The target was a putative toxin-antitoxin system toxin component of the PIN family, from a candidate division KSB1 bacterium.

Target sequence: MRAVIDTNVFLAALINRSGAPAKLRTRWLNGEFVLATSQPVEFEYADVLLHSPMVQSEDVQILLEEVRDLSLLVPITGALQVCKDPDDNVFLETAITGGANFLVTKNLKHFPKKTHEGVRIVKVSTFLR

Starting minibinder: MKKKKKKKIKKRKRKLRRIFRKIISRLDLLSKTGDTDDILDKLKEILKKLDPKDKKVIYLVYGRENPAVIKIYEEVE

Here is the predicted structure of the unmutated complex.
Amino acid sequence: MRAVIDTNVFLAALINRSGAPAKLRTRWLNGEFVLATSQPVEFEYADVLLHSPMVQSEDVQILLEEVRDLSLLVPITGALQVCKDPDDNVFLETAITGGANFLVTKNLKHFPKKTHEGVRIVKVSTFLR
Amino acid sequence: MKKKKKKKIKKRKRKLRRIFRKIISRLDLLSKTGDTDDILDKLKEILKKLDPKDKKVIYLVYGRENPAVIKIYEEVE
Repeated sequence: MRAVIDTNVFLAALINRSGAPAKLRTRWLNGEFVLATSQPVEFEYADVLLHSPMVQSEDVQILLEEVRDLSLLVPITGALQVCKDPDDNVFLETAITGGANFLVTKNLKHFPKKTHEGVRIVKVSTFLR
Repeated sequence: MKKKKKKKIKKRKRKLRRIFRKIISRLDLLSKTGDTDDILDKLKEILKKLDPKDKKVIYLVYGRENPAVIKIYEEVE
């Protein structure tokens, strides 16, 4: 089972180590699913998390090294244009191209449909069921 | 207020992506023409001018696929 994780989920995981996003990260690190990424998605992770005042740089670096070492890197072209925010398109394109079952986000409103080409857009709580 | 913060973030992201394209273009040139001190010096100048957080973004994301980025980052750190 493959999933793409929106940056806001990883941000929440770093802020609250006892919440549902942190549990999702732990399940990922335990091998319960494969995280799919792409270079543009990894850019989003690094840029947003390293510039966030809410999290420690050391904690972000550990997470980004985990992503680098443990993710399935999916090559994308950046051609998908379905979301209002271009930065959200790369998450969806990565999920579709990578054959992901889920795209996990804290904000469903960023994505126009609940399902895109076999990818289900879900909240963290729904994913963890 | 959130709109103004989002515009600032997008502007910074676009600037950083332009810098990345410059780095990749120079790395491509380096691989085609061999080692030249001029190309390496330009790469070092670009990296030295980045603030520490943006430099780390370049290292963590683009160093994975570009060993020269790792080497130069370690030299200018």

All structures and outcomes here were computed, and none was measured experimentally.

## Step 1: Positions 13 and 17

With Lys13Glu + Arg17Phe installed, the binder was predicted to be inferior to the starting design. Both original residues, in the binder's first helix, had formed salt bridges with target Glu44 and Asp87. The variant could not be placed reliably, plausibly because it took positive charge away from this acidic patch and added a negative one.

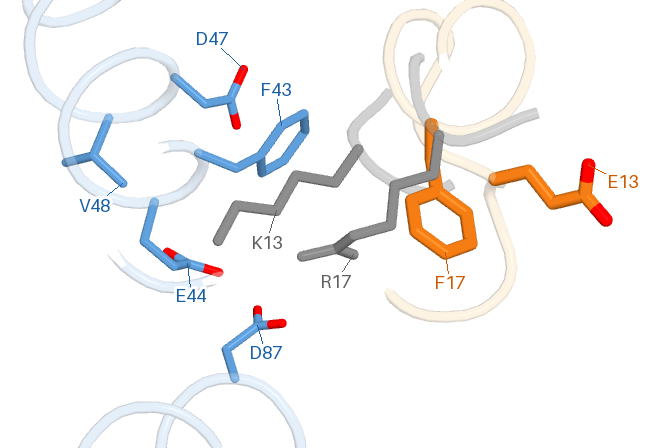
Lys13Glu + Arg17Phe laid onto the earlier pose, with old side chains gray, new ones orange, and target Phe43, Glu44, Asp47 and Asp87 blue. Here and below, any dashes link polar atoms that lie close in one sampled model; a bond that most other predictions lack is treated as absent in the text.

## Step 2: Positions 17 and 62

The Arg17Leu + Tyr62Phe variant was predicted to bind far more strongly than the running best, and took its place. Leu17 gave up arginine's salt bridges and lay against target Pro40 and Phe43. In the binder's third helix, Phe62 settled against target Gln39, which tyrosine had only grazed. Salt bridges also rearranged, with binder Lys10 and Arg14 reaching target Asp87. Better nonpolar packing may have helped, but neither replacement was tested alone.

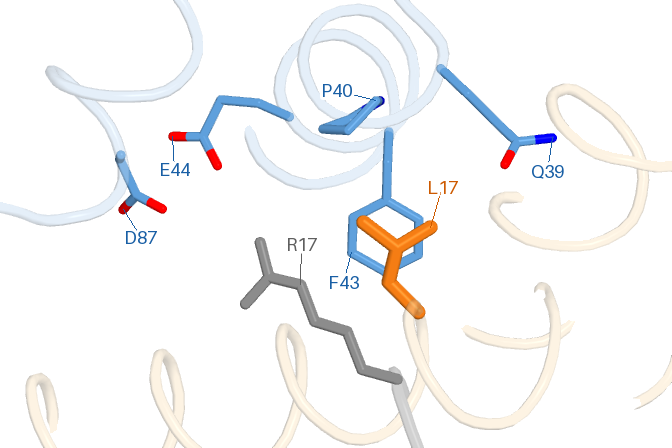
Arg17Leu beside target Gln39, Pro40, Phe43, Glu44 and Asp87.

## Step 3: Positions 13 and 58

Swapping in Lys13Met + Ile58Leu left a much weaker predicted binder than the running best. Lys13 had rested on target Phe43 and paired with Asp47, while Ile58 had only brushed Phe43. No dependable binding arrangement emerged. Losing lysine's charge was a likely cause, although the change of shape at position 58 could also have mattered.

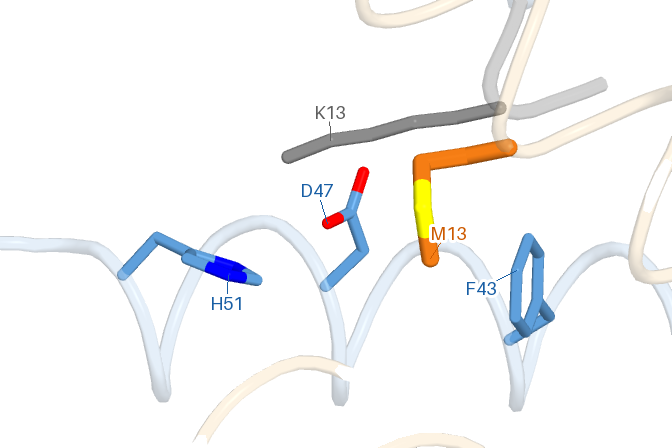
Lys13Met with target Phe43, Asp47 and His51.

## Step 4: Position 56

Computed against the running best, Lys56Leu came out negative for binding. The lysine, in the third helix, had touched target Leu50 and hydrogen-bonded to Gln61. Leucine touched both but could not supply the hydrogen bond, suggesting that a polar tip was useful here. Salt bridges along the first helix changed too.

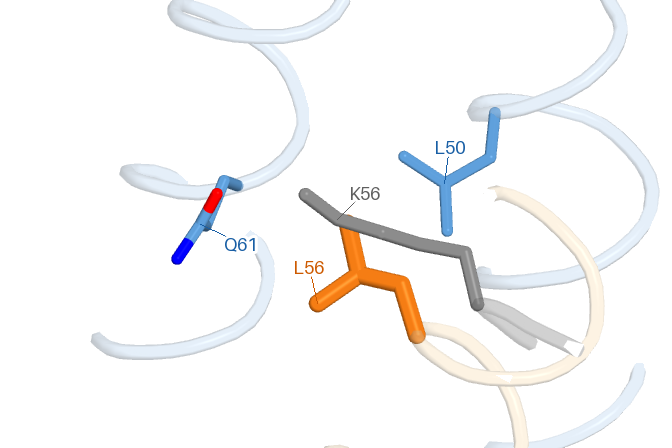
Lys56Leu with target Leu50 and Gln61.

## Step 5: Positions 17 and 63

For Leu17Lys + Gly63Arg, the prediction was better than for the running best, and both were kept. Lys17 retained contact with target Phe43 and added a salt bridge to Asp87, as suits a hydrocarbon stem with a charged tip. Arg63 lay against target Arg68 despite their like charges, where glycine had made no lasting contact. The binder also shifted, and its Arg12 regained target Asp47 and His51. The gain could not be assigned to either replacement.

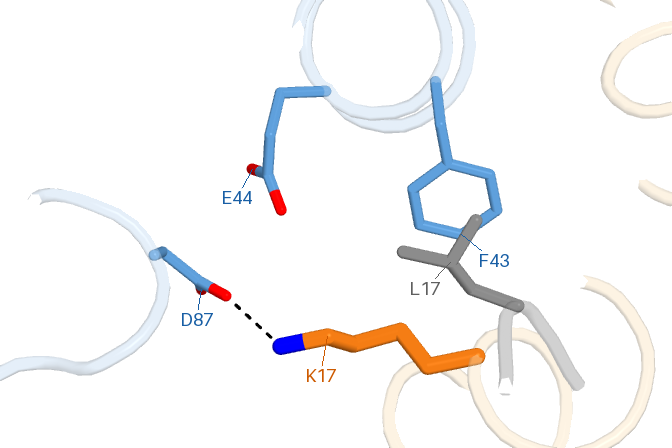
Leu17Lys with target Phe43, Glu44 and Asp87, the old binder laid onto the new pose.

## Step 6: Positions 54 and 64

With Asp54Asn + Arg64Ala installed, the binder was predicted to be far inferior to the running best. Asp54 had hydrogen-bonded to target His51, close to the like charge of Asp47. Arg64, in a binder loop, had formed a salt bridge with target Glu42, hydrogen-bonded to Ser71 and leaned on Arg68 and Leu73. The variant found no convincing placement, perhaps because alanine was too short and nonpolar to replace that anchor.

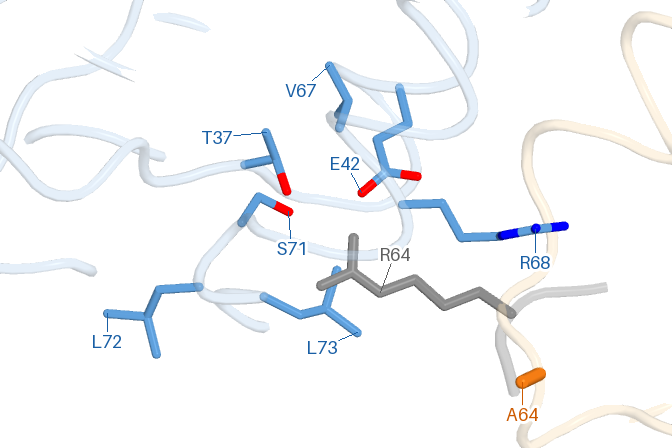
Arg64Ala among target Glu42, Arg68, Ser71 and Leu73.

## Step 7: Position 9

The Ile9Glu variant was modelled as binding more strongly than the running best, and was carried forward. Isoleucine, early in the first helix, had made no persistent target contact. Glutamate merely came near target Asp47, a normally unfavorable meeting of like charges, so the contacts did not explain the gain.

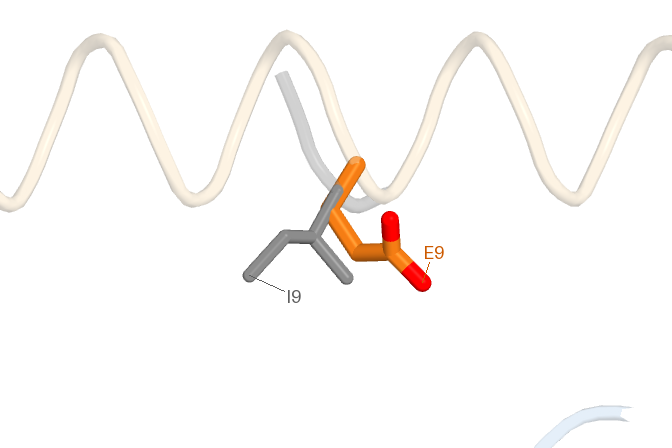
Ile9Glu, with no target residue near enough to be drawn.

## Step 8: Positions 57 and 77

Swapping in Val57Leu + Glu77Gln made predicted binding much weaker than that of the running best. Val57 had sat against target Phe43, Ala46 and Asp47. Leucine also reached Leu50, but binder Arg12 lost its hydrogen bond to target His51, and binder Phe20 and Lys53 lost their packing on target Pro40 and His51, respectively. Position 77 had no stable target contact either way, making crowding at 57 the likelier cause.

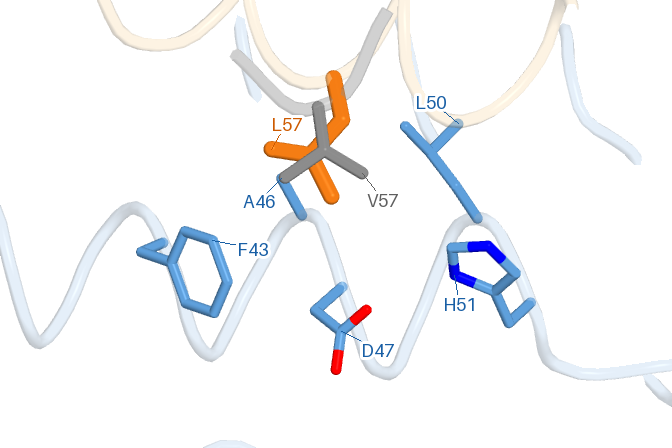
Val57Leu with target Phe43, Ala46, Asp47, Leu50 and His51.

## Step 9: Position 28

The computed effect of Asp28Ala on binding was roughly flat, and the running best stayed. Neither side chain at this first-helix position engaged the target consistently, so removing the charge presumably disturbed little.

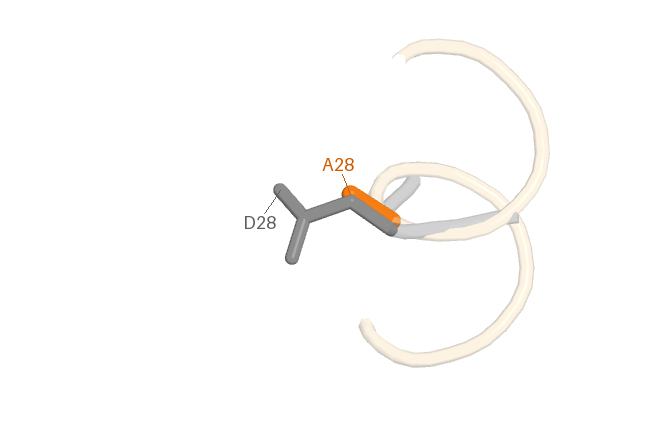
Asp28Ala, with no target residue close enough to show.

## Step 10: Positions 36 and 60

For Thr36Glu + Leu60Tyr, the prediction was about equivalent to the running best, and neither was kept. Position 36, in the second helix, stayed out of the interface. Leu60 had skimmed target Leu50 and Leu64, whereas tyrosine pressed against both and against Gln61. Binder Lys56 lost its hydrogen bond to that glutamine, possibly offsetting the added packing.

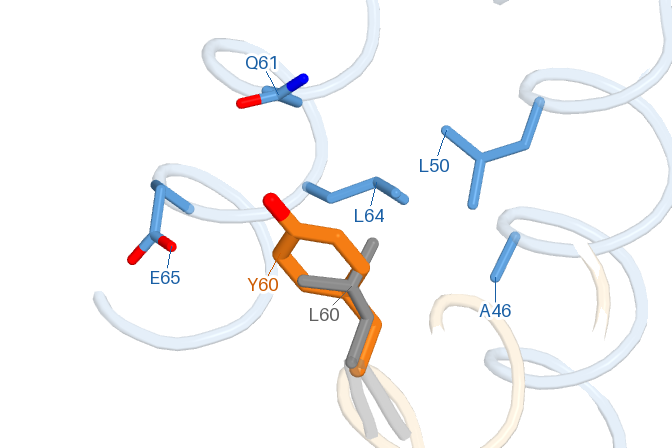
Leu60Tyr with target Leu50, Gln61 and Leu64.

## Step 11: Positions 13 and 64

With Lys13Asn + Arg64Asp installed, the binder was expected to be far inferior to the running best. Asn13 hydrogen-bonded to target Asp47 but lacked lysine's salt bridges to Glu44 and Asp87. Asp64 paired with target Arg68 but gave up Glu42, Val67, Ser71 and Leu73. The new polar contacts apparently could not make up for the long, positive side chains, though each replacement's share was unknown.

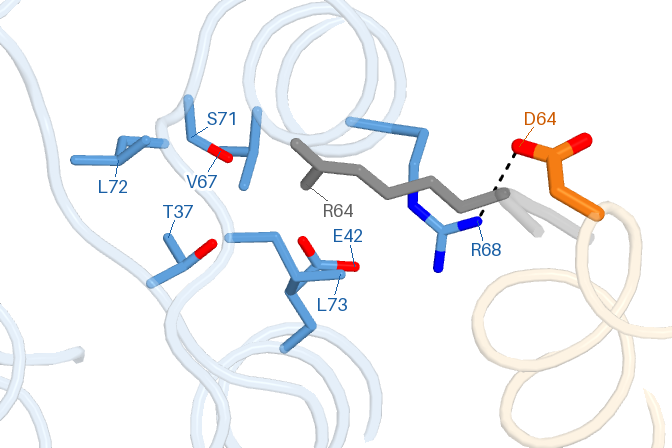
Arg64Asp among target Glu42, Val67, Arg68, Ser71 and Leu73.

## Step 12: Position 5

The Lys5Glu variant was predicted to bind about as strongly as the running best, and was not retained. Neither residue, near the binder's N terminus, held a target contact, which probably made the charge reversal tolerable.

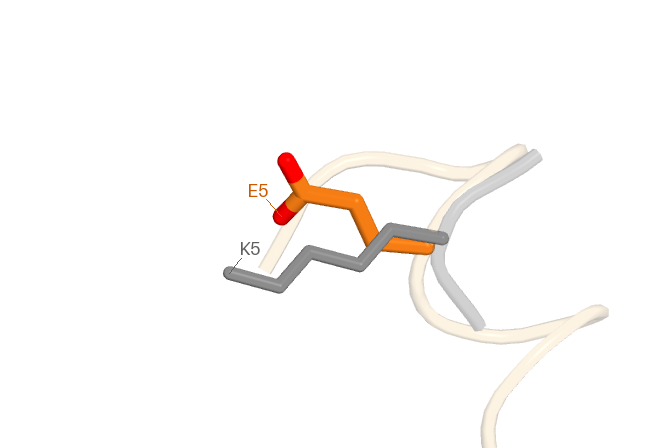
Lys5Glu, with no target residue within drawing range.

## Step 13: Position 24

Swapping in Ile24Arg gave a stronger predicted binder, which became the running best. Isoleucine, in the first helix, had scarcely reached target Gln39. Arginine hydrogen-bonded to that residue and to the backbone of target Ile76 while lying against Pro40, and binder Phe62 gained packing on target Gln39. Arginine's length and hydrogen-donating tip seemed to suit polar groups that isoleucine could not use.

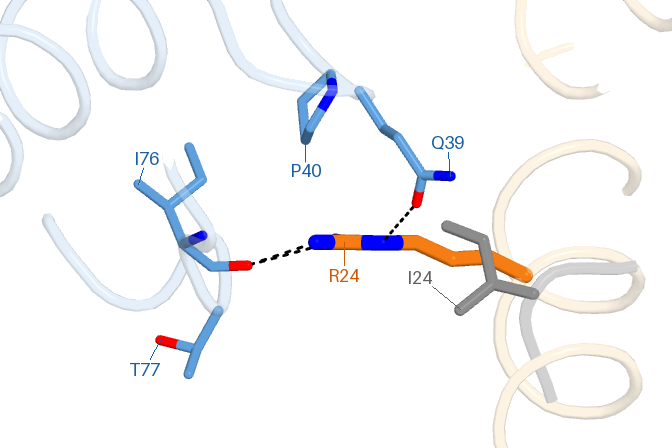
Ile24Arg with target Gln39, Pro40, Ile76 and Thr77.

## Step 14: Position 53

Computed against the running best, Lys53Val was negative for binding. Valine kept lysine's contact with target His51 and added Leu50. Elsewhere, however, binder Phe20 and Arg24 lost their packing on target Pro40, and the arginine's bond to target Ile76 disappeared. A local gain on the third helix may have cost the first helix its fit.

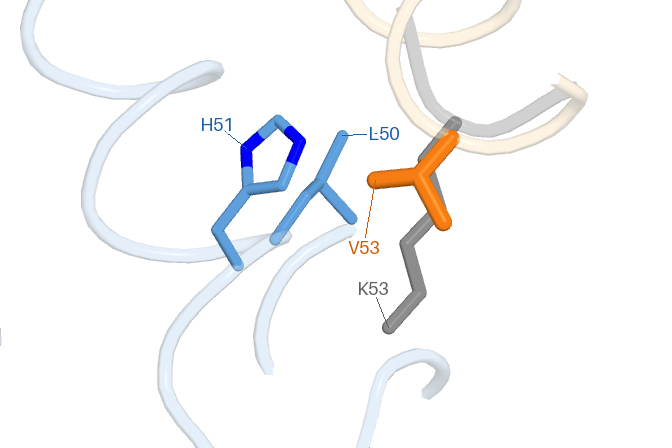
Lys53Val with target Leu50 and His51.

## Step 15: Position 57

For Val57Leu alone, the prediction was far worse than for the running best. Leucine touched target Phe43, Ala46 and Asp47 just as valine had, yet binder Arg12 again lost its hydrogen bond to target His51, and binder Phe20 its packing on target Pro40. This replacement thus sufficed for a loss like that in step 8, probably because its extra bulk unsettled a close fit.

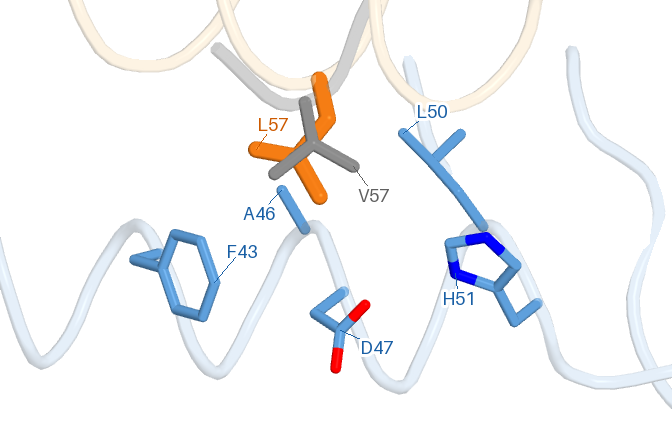
Val57Leu facing target Phe43, Ala46, Asp47, Leu50 and His51.

## Step 16: Position 60

With Leu60Tyr installed alone, the binder was predicted to be about equivalent to the running best, which stayed. Tyrosine again turned glancing contact into packing on target Leu50, Gln61 and Leu64, while binder Lys56 lost its hold on the first two. As in step 10, the ring appeared to take over its neighbor's contacts.

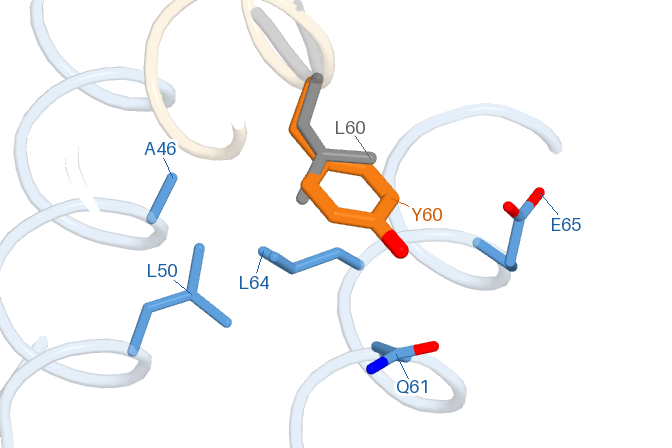
Leu60Tyr beside target Ala46, Leu50, Gln61, Leu64 and Glu65.

## Step 17: Position 61

The Val61Gly variant was predicted to bind less strongly than the running best. Valine had nestled against target Gln39 and Phe43, which glycine hardly reached. New contacts, including a salt bridge from binder Arg63 to target Glu65, apparently did not compensate. Glycine's flexibility may also have loosened the third helix.

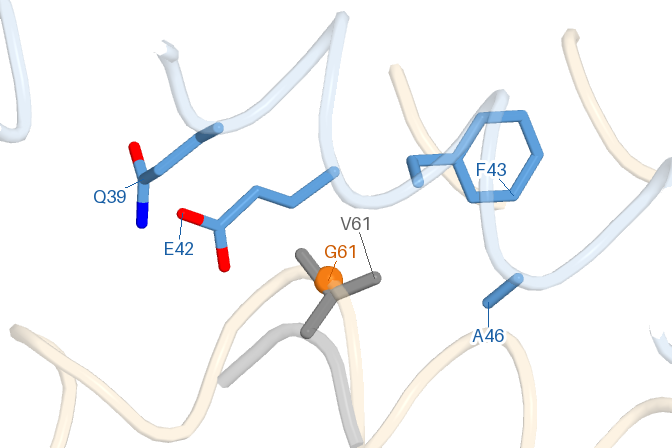
Val61Gly with target Gln39, Glu42, Phe43 and Ala46.

## The final design

The overall best came from step 13 and was predicted to bind far better than the start. It carried Ile9Glu + Arg17Lys + Ile24Arg + Tyr62Phe + Gly63Arg, and its interface was modelled with confidence.

Final sequence: MKKKKKKKEKKRKRKLKRIFRKIRSRLDLLSKTGDTDDILDKLKEILKKLDPKDKKVIYLVFRRENPAVIKIYEEVE

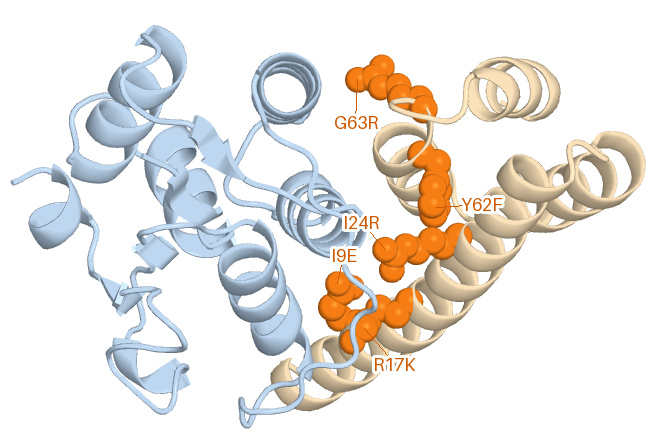
The whole final complex, with the target pale blue, the binder pale orange and side chains that differ from the start as orange spheres.

## What this target wanted

The predictions favored close packing around target Phe43, supplied by binder Leu16, Phe20, Val57 and Val61, with Phe62 against target Gln39. Size mattered: valine did much better than leucine at 57, and better than glycine at 61.

Around that center, they favored long, positive side chains. Binder Arg12, Lys13 and Lys17 met the target's acidic Glu44, Asp47 and Asp87, although position 17 also accommodated leucine. Binder Arg24 reached target Gln39 and Ile76, and binder Arg64 linked target Glu42 with the Ser71 loop. Lysine was preferred to the nonpolar alternatives tried at binder positions 53 and 56, opposite target His51 and Gln61. Glutamate was favored at binder position 9 for no evident reason.

The predictions argued against enlarging binder Val57 or stripping Val61, and against replacing Lys13 or Arg64, although those two were only changed alongside other positions. Replacements outside the interface at 5 and 28 offered little, as did extra packing that displaced existing contacts.